User: A phenylalanine sits among charged helical residues on the target, a muconolactone isomerase domain-containing protein from Rhodobacterales. How does this nanobody meet it?

Target: MQMLCQIDTPDYASWKTAFDDDYEERMQAGLSQLQIWRDADHGSTVLVLFEVNDRKRAEAWIAKEQGFGGAMTCTFLETV

Starting nanobody: EVQLVESGGGLVQAGDSLRLSCTASGRISSGYIMAWFRQAPGKEREFVSVIRLSSGKTDYADSVRGRFSISADSAKNTVYLQMNSLKPEDTAVYYCAVLTSTETYDIKDPSEYDHWGQGTQVTVSS

In silico complex, binder last:
Amino acid sequence: MQMLCQIDTPDYASWKTAFDDDYEERMQAGLSQLQIWRDADHGSTVLVLFEVNDRKRAEAWIAKEQGFGGAMTCTFLETV
Amino acid sequence: EVQLVESGGGLVQAGDSLRLSCTASGRISSGYIMAWFRQAPGKEREFVSVIRLSSGKTDYADSVRGRFSISADSAKNTVYLQMNSLKPEDTAVYYCAVLTSTETYDIKDPSEYDHWGQGTQVTVSS
């Protein structure tokens, strides 16, 4: 199962530093980063694709990120 | 097991500043979330501020935003709450707490927190 997250951030460099620092938090939530992109036309938009190893923990992680005021929306994905 | 000890409380006048400290002993993980809560006489314990230790991300209750600042010093296993422009309504016992669960949804709910300090009294006179 995968999850695609969109993050809107005015400061990519600061966002990326905090994101990298939270690596162990995401690993404990069962999230493995598969890819990261910036929107080619809108530099304030970041997309991250995760492998999801525990959906309950991933949902809790999303809620906690939003509790810190992050502009993040996530979509859980299944292969078709 | 995590043990938390708060310090830095006291009696001050409106407009003054105080800095609270919360020193942790035992097993501390960079993935932990630590928070300050406060409880005024006859009221329920309320959220004040929160920090994620790994990234330094923070949030604040609206009533303290712009006046209070949370920070961490990982070398000292210590979290701080800098309280500026204090008001009489800030009078409370301030508690430090840590959240260790990966299945928690609400980082501002005191019932989600696993370990608590003993509290430190802050009194702001007008």

Reply: All structures here are predictions, and computation, not measurement, decides whether a swap strengthens, weakens or maintains binding. Numbering is sequential along each chain, with no antibody scheme.

That phenylalanine is the target's F68, and the binder surrounds it with I33, V50, R52, K57 and I107. In CDR2, R52 and K57 also form salt bridges with target D22 and E65, while S54 and S55 hydrogen-bond to D22. In CDR3, E103 pairs with target K56 and R57, and Y105 lies against target E59, A60 and A63. Each variant is compared with the parent, the best design so far.

User: What does S55A+E103W do?

Reply: It is computed to be strongly unfavorable, so the parent stays. The variant has no reliable bound structure to inspect. Alanine lacks the hydroxyl that CDR2's S55 offers target D22, and tryptophan cannot replace the salt bridges from CDR3's E103 to target K56 and R57. Either loss could be responsible.

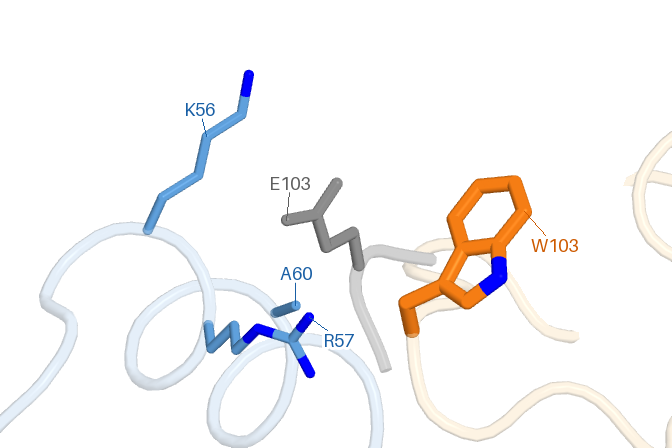
E103W beside target K56, R57 and A60, with the old side chain gray, the new one orange and target residues blue. Dashes in these pictures mark polar contacts in a single prediction; the text goes by what most predictions agree on, which may be fewer bonds.

User: And Y32F+T102P?

Reply: This variant is more likely to bind, by the model, and becomes the parent. In CDR1, Y32 has no stable contact, and F32 only grazes target E25. In CDR3, proline gives up threonine's hydrogen bond to target R57, but packs against Q28 and R57 and makes a backbone hydrogen bond to K64. Binder I33 and T104 also gain contacts with K64. Proline may steady the loop in a useful shape, though the two swaps cannot be credited separately.

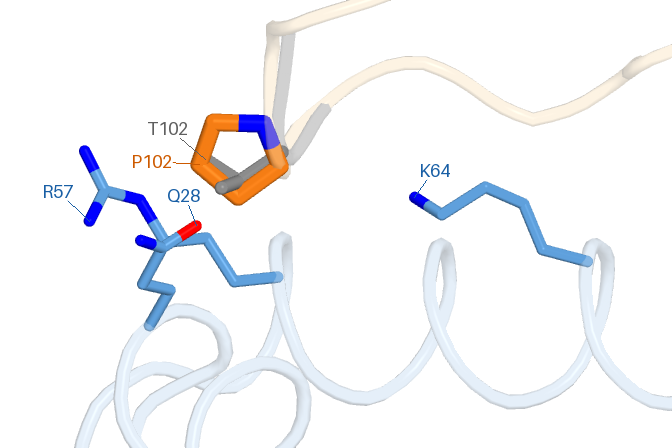
T102P with target Q28, R57 and K64.

User: What about S54R, in CDR2?

Reply: The swap is expected to help and is carried forward. Serine's hydrogen bond to target D22 gives way to a salt bridge with E24, plausibly because a long, positive side chain can reach further across this acidic patch. Binder F32 now settles against target E24, E25 and Q28, although P102 loses its backbone bond to K64.

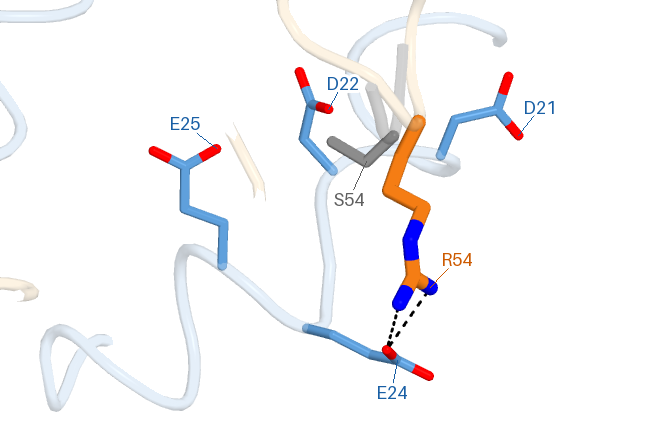
S54R near target D21, D22, E24 and E25.

User: How does K57S+I107P fare?

Reply: It is far less likely to bind, by the model, and is dropped. No dependable pose emerges. In the parent, binder K57 bridges target D22 and E65 and touches F68, while I107 in CDR3 covers K64, G67 and F68. Serine removes the charge and reach, and proline restricts the backbone, so the pair may disturb both sides of the contact with F68.

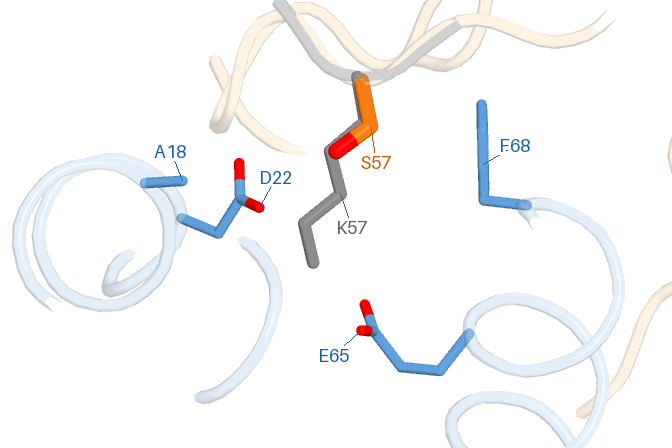
K57S, with the variant laid onto the parent's pose, near target A18, D22, E65 and F68.

User: What happens with F32W+I107D?

Reply: The pair is expected to hurt badly, leaving the parent in place. The model cannot dock it with confidence, so any explanation is an inference. Tryptophan may be too bulky where binder F32 meets target E24, E25 and Q28. Aspartate puts a charge where I107 offers a nonpolar surface to G67 and F68.

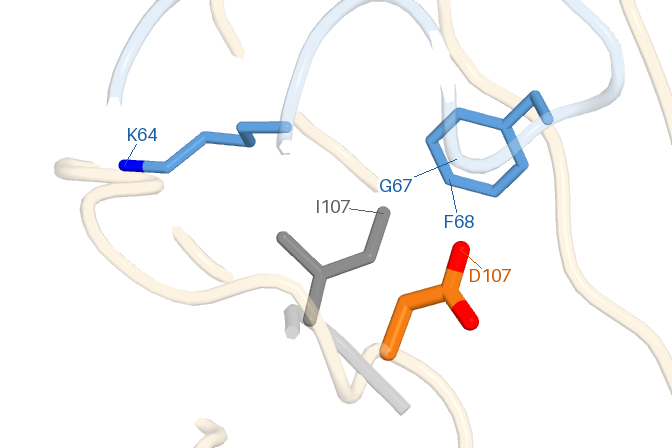
I107D beside target K64, G67 and F68.

User: And exchanging the basic residues of CDR2, R52K+K57R?

Reply: The exchange is computed to be favorable and gives a new parent. Binder R52 forms salt bridges with target E25 and E65 at this stage. K52 keeps those, adds D22 and still touches F68. Binder R57 gives up lysine's bridge to D22, but holds E65 and F68 and packs against A18. The backbones of binder S30 and T100 also gain hydrogen bonds to target Q28. Both charges survive, so the benefit probably lies in how the side chains fit together.

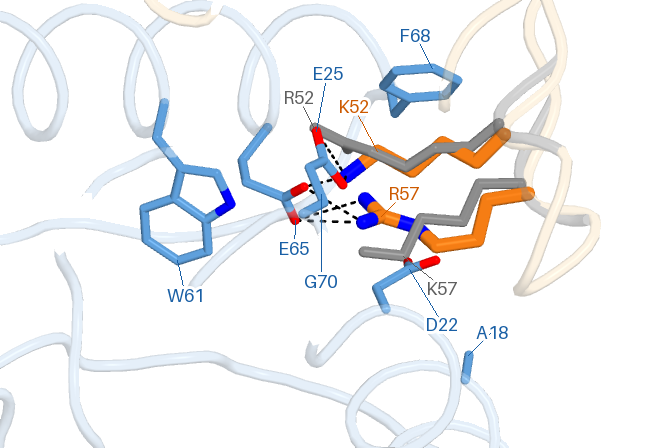
R52K+K57R among target A18, D22, E25, E65 and F68.

User: What does R57F do on the binder?

Reply: By the model, it makes binding much less likely, and arginine stays. The variant yields no trustworthy pose. An aromatic ring could in principle pack against target F68, but it cannot form arginine's salt bridge with E65. Since this swap comes alone, it suggests that the position needs more than a packing surface.

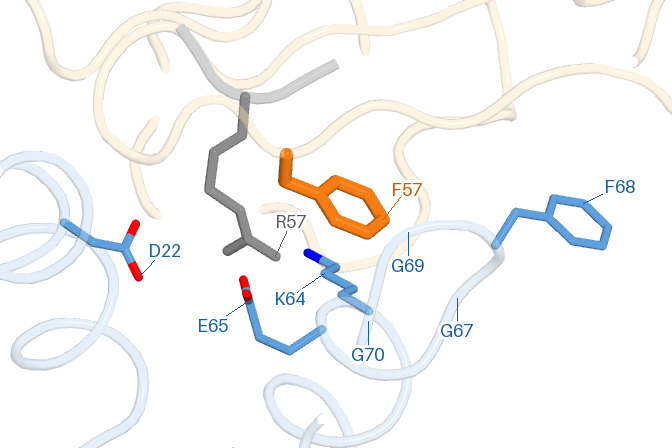
Binder R57F near target D22, E65 and F68.

User: How about T58K+P102D?

Reply: This one is computed to be unfavorable and is not kept. Binder position 58, in CDR2, only brushes target F68 with either side chain. D102 gains a salt bridge with target R57 but loses proline's packing on Q28. The backbone bonds from binder S30 and T100 to Q28 also disappear, as does the contact between I33 and target K64. A new charge pair apparently does not make up for the looser fit around it.

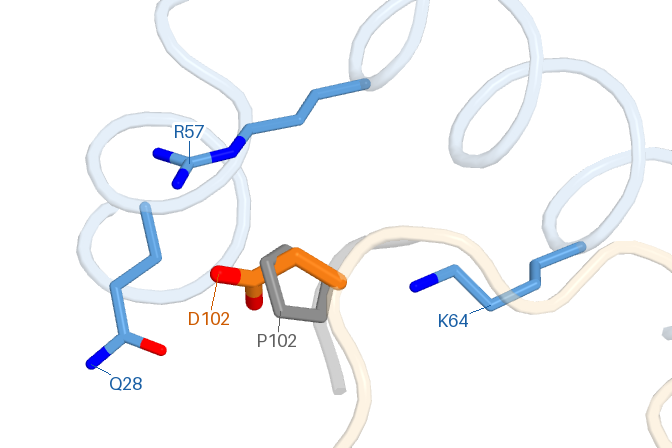
P102D with target Q28, R57 and K64.

User: What comes of I33L+S55G?

Reply: It is expected to hurt severely, so the parent is unchanged. The prediction does not settle on a convincing complex. Leucine branches differently from CDR1's I33, which rests on target K64. Glycine removes the S55 side chain that sits by target A18 and D22, and may loosen CDR2. Their individual effects are unresolved.

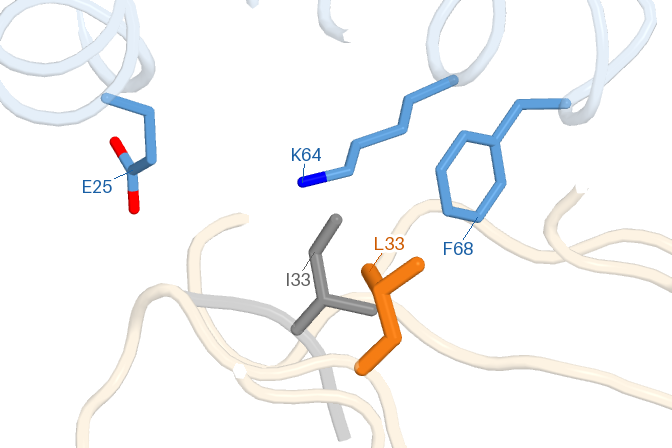
I33L near target E25, K64 and F68.

User: And P102T+Y105G, both in CDR3?

Reply: The variant is less likely to bind, by the model, and is set aside. Threonine keeps the packing on target Q28 and R57 and restores a hydrogen bond to that arginine. Glycine makes a backbone hydrogen bond with target K64, but abandons tyrosine's packing on target E59, A60 and A63. Binder S30 also loses its bond to Q28. The lost surface, or a more flexible loop, may outweigh the new hydrogen bonds.

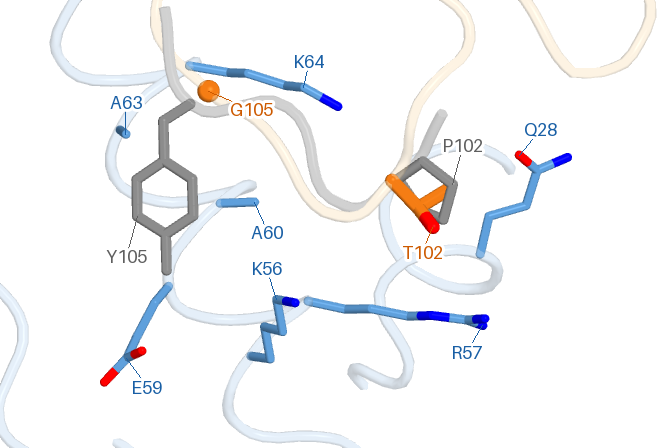
P102T+Y105G with target Q28, R57, E59, A60, A63 and K64.

User: What about I51T+K108R?

Reply: The pair is computed to be about neutral, and the parent stays. In CDR2, I51 has no consistent target contact, and threonine only skims F68. In CDR3, K108 grazes target G67, while arginine makes no lasting contact. Binder S30 loses its bond to Q28 with no evident net cost. Both swapped positions seem peripheral.

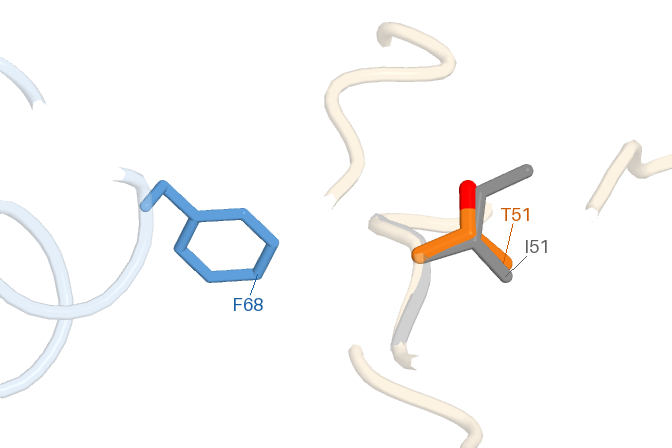
I51T near target F68.

User: What does I33V do by itself?

Reply: It is expected to hurt, so isoleucine is retained. Valine, shorter by one carbon, no longer packs on target K64 and only just reaches E25. Binder K52 loses its packing on E25, and S30 its bond to Q28. Isoleucine's length probably helps seat CDR1 and its neighbors.

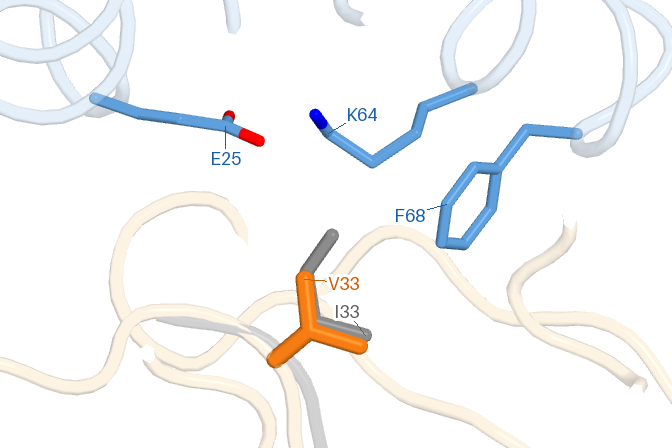
I33V with target E25, K64 and F68.

User: How does Y105E+I107F compare?

Reply: It is about as likely to bind as the parent, by the model, and is not adopted. Glutamate keeps tyrosine's packing on target A60 and A63, though not on E59. Phenylalanine covers target K64, G67 and F68, as isoleucine does. A few other contacts go, including binder E103's salt bridge to target R57. Both positions may tolerate side chains that preserve the packing, although a gain at one could hide a loss at the other.

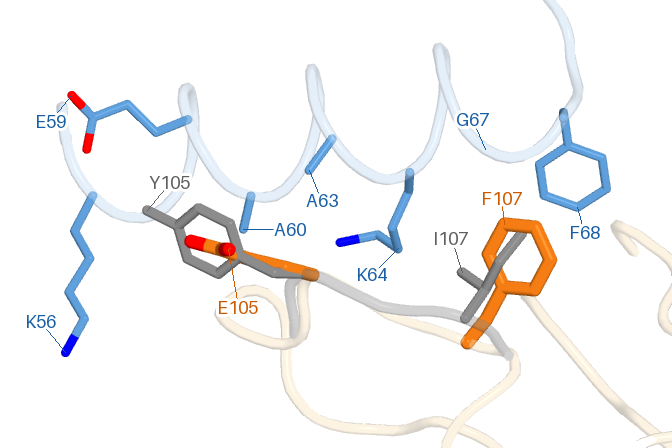
Y105E+I107F along target E59, A60, A63, K64, G67 and F68.

User: And I33L+R57G?

Reply: The combination is computed to be highly unfavorable and is discarded. Binder L33 packs on target F68 instead of K64. Glycine at binder position 57 loses the salt bridge to E65 and the packing on A18, and hardly meets F68. Binder F32 also comes away from target E24 and E25. The missing charge is a likely contributor, but leucine may share the blame.

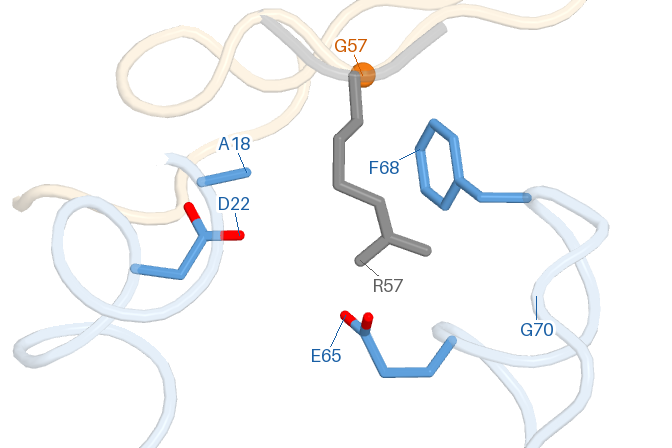
Binder R57G near target A18, D22, E65 and F68.

User: What does D59E+T104S do?

Reply: It is expected to help and becomes the parent. Binder D59, in CDR2, only grazes target G67 and F68, whereas the longer glutamate packs against F68. In CDR3, serine keeps threonine's backbone hydrogen bond to target K64. Binder R54 loses some packing on D21. The added reach toward F68 is a plausible reason for the gain, but neither swap is seen alone.

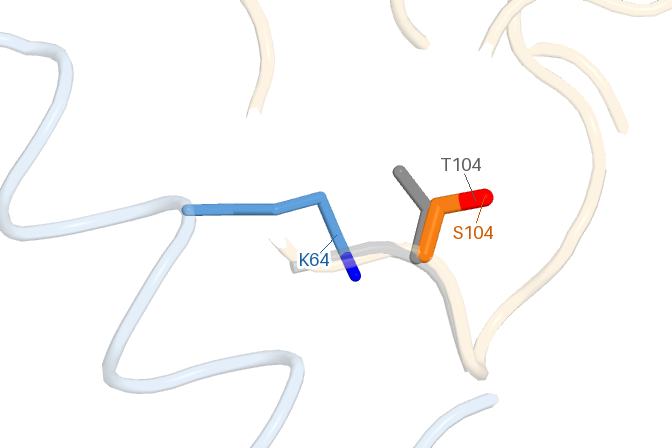
T104S beside target K64.

User: What does binder R57F do in this parent?

Reply: It is again computed to be strongly unfavorable, and arginine remains. This time there is a pose to read: phenylalanine preserves the packing on target A18 and F68, but the salt bridge to E65 is gone. Binder F32 loses contact with target E24 and Q28, and S55 loses its backbone bond to D22. This supports the inference that position 57 needs a positive charge.

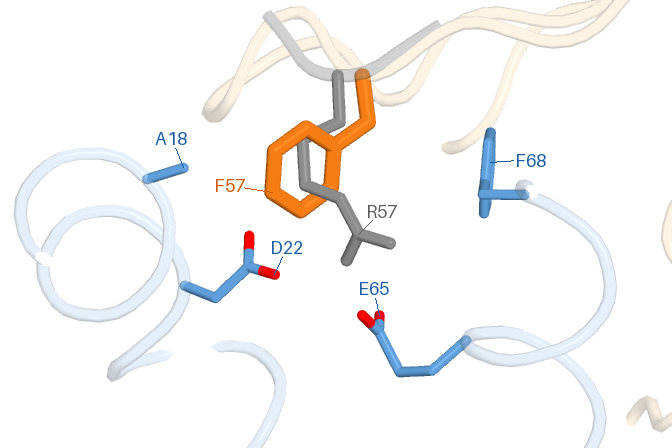
Binder R57F with target A18, D22, E65 and F68.

User: Which design is best overall?

Reply: The one carrying Y32F+R52K+S54R+K57R+D59E+T102P+T104S. By the model, it is far more likely to bind than the starting nanobody, and its interface is predicted with confidence.

Final nanobody: EVQLVESGGGLVQAGDSLRLSCTASGRISSGFIMAWFRQAPGKEREFVSVIKLRSGRTEYADSVRGRFSISADSAKNTVYLQMNSLKPEDTAVYYCAVLTSPESYDIKDPSEYDHWGQGTQVTVSS

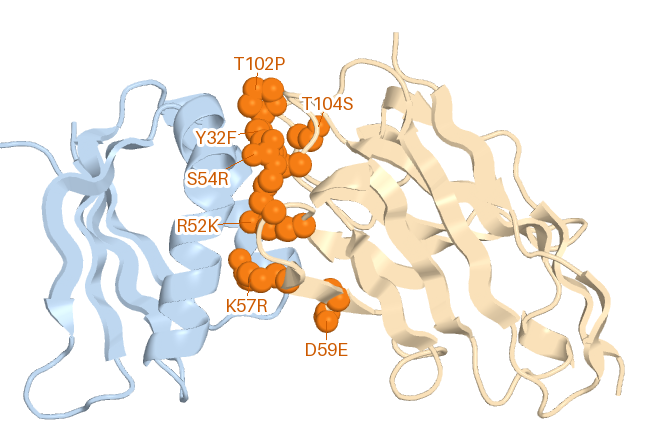
The whole final complex, with the target pale blue, the binder pale orange and side chains that differ from the start as orange spheres.

User: So what does this target want from a binder?

Reply: The predictions favor long, positive side chains in CDR2 facing the target's acidic residues: K52 toward D22, E25 and E65, R54 toward E24, and R57 toward E65. They also favor close packing around target F68, from binder V50, K52, R57, E59 and a bulky nonpolar residue at 107. In CDR1, the preferred design sets F32 against target E24, E25 and Q28, and I33 against K64. In CDR3, it has P102 on target Q28 and R57, a backbone bond from 104 to K64, and a side chain at 105 long enough to cover A60 and A63.

The clearest things to avoid are losing the positive charge at binder 57 and shortening I33. On evidence from paired swaps only, the predictions also favor keeping S55 by target D22 and E103 by target K56 and R57, and avoiding tryptophan at 32, leucine at 33, aspartate at 102, glycine at 105, and proline or aspartate at 107.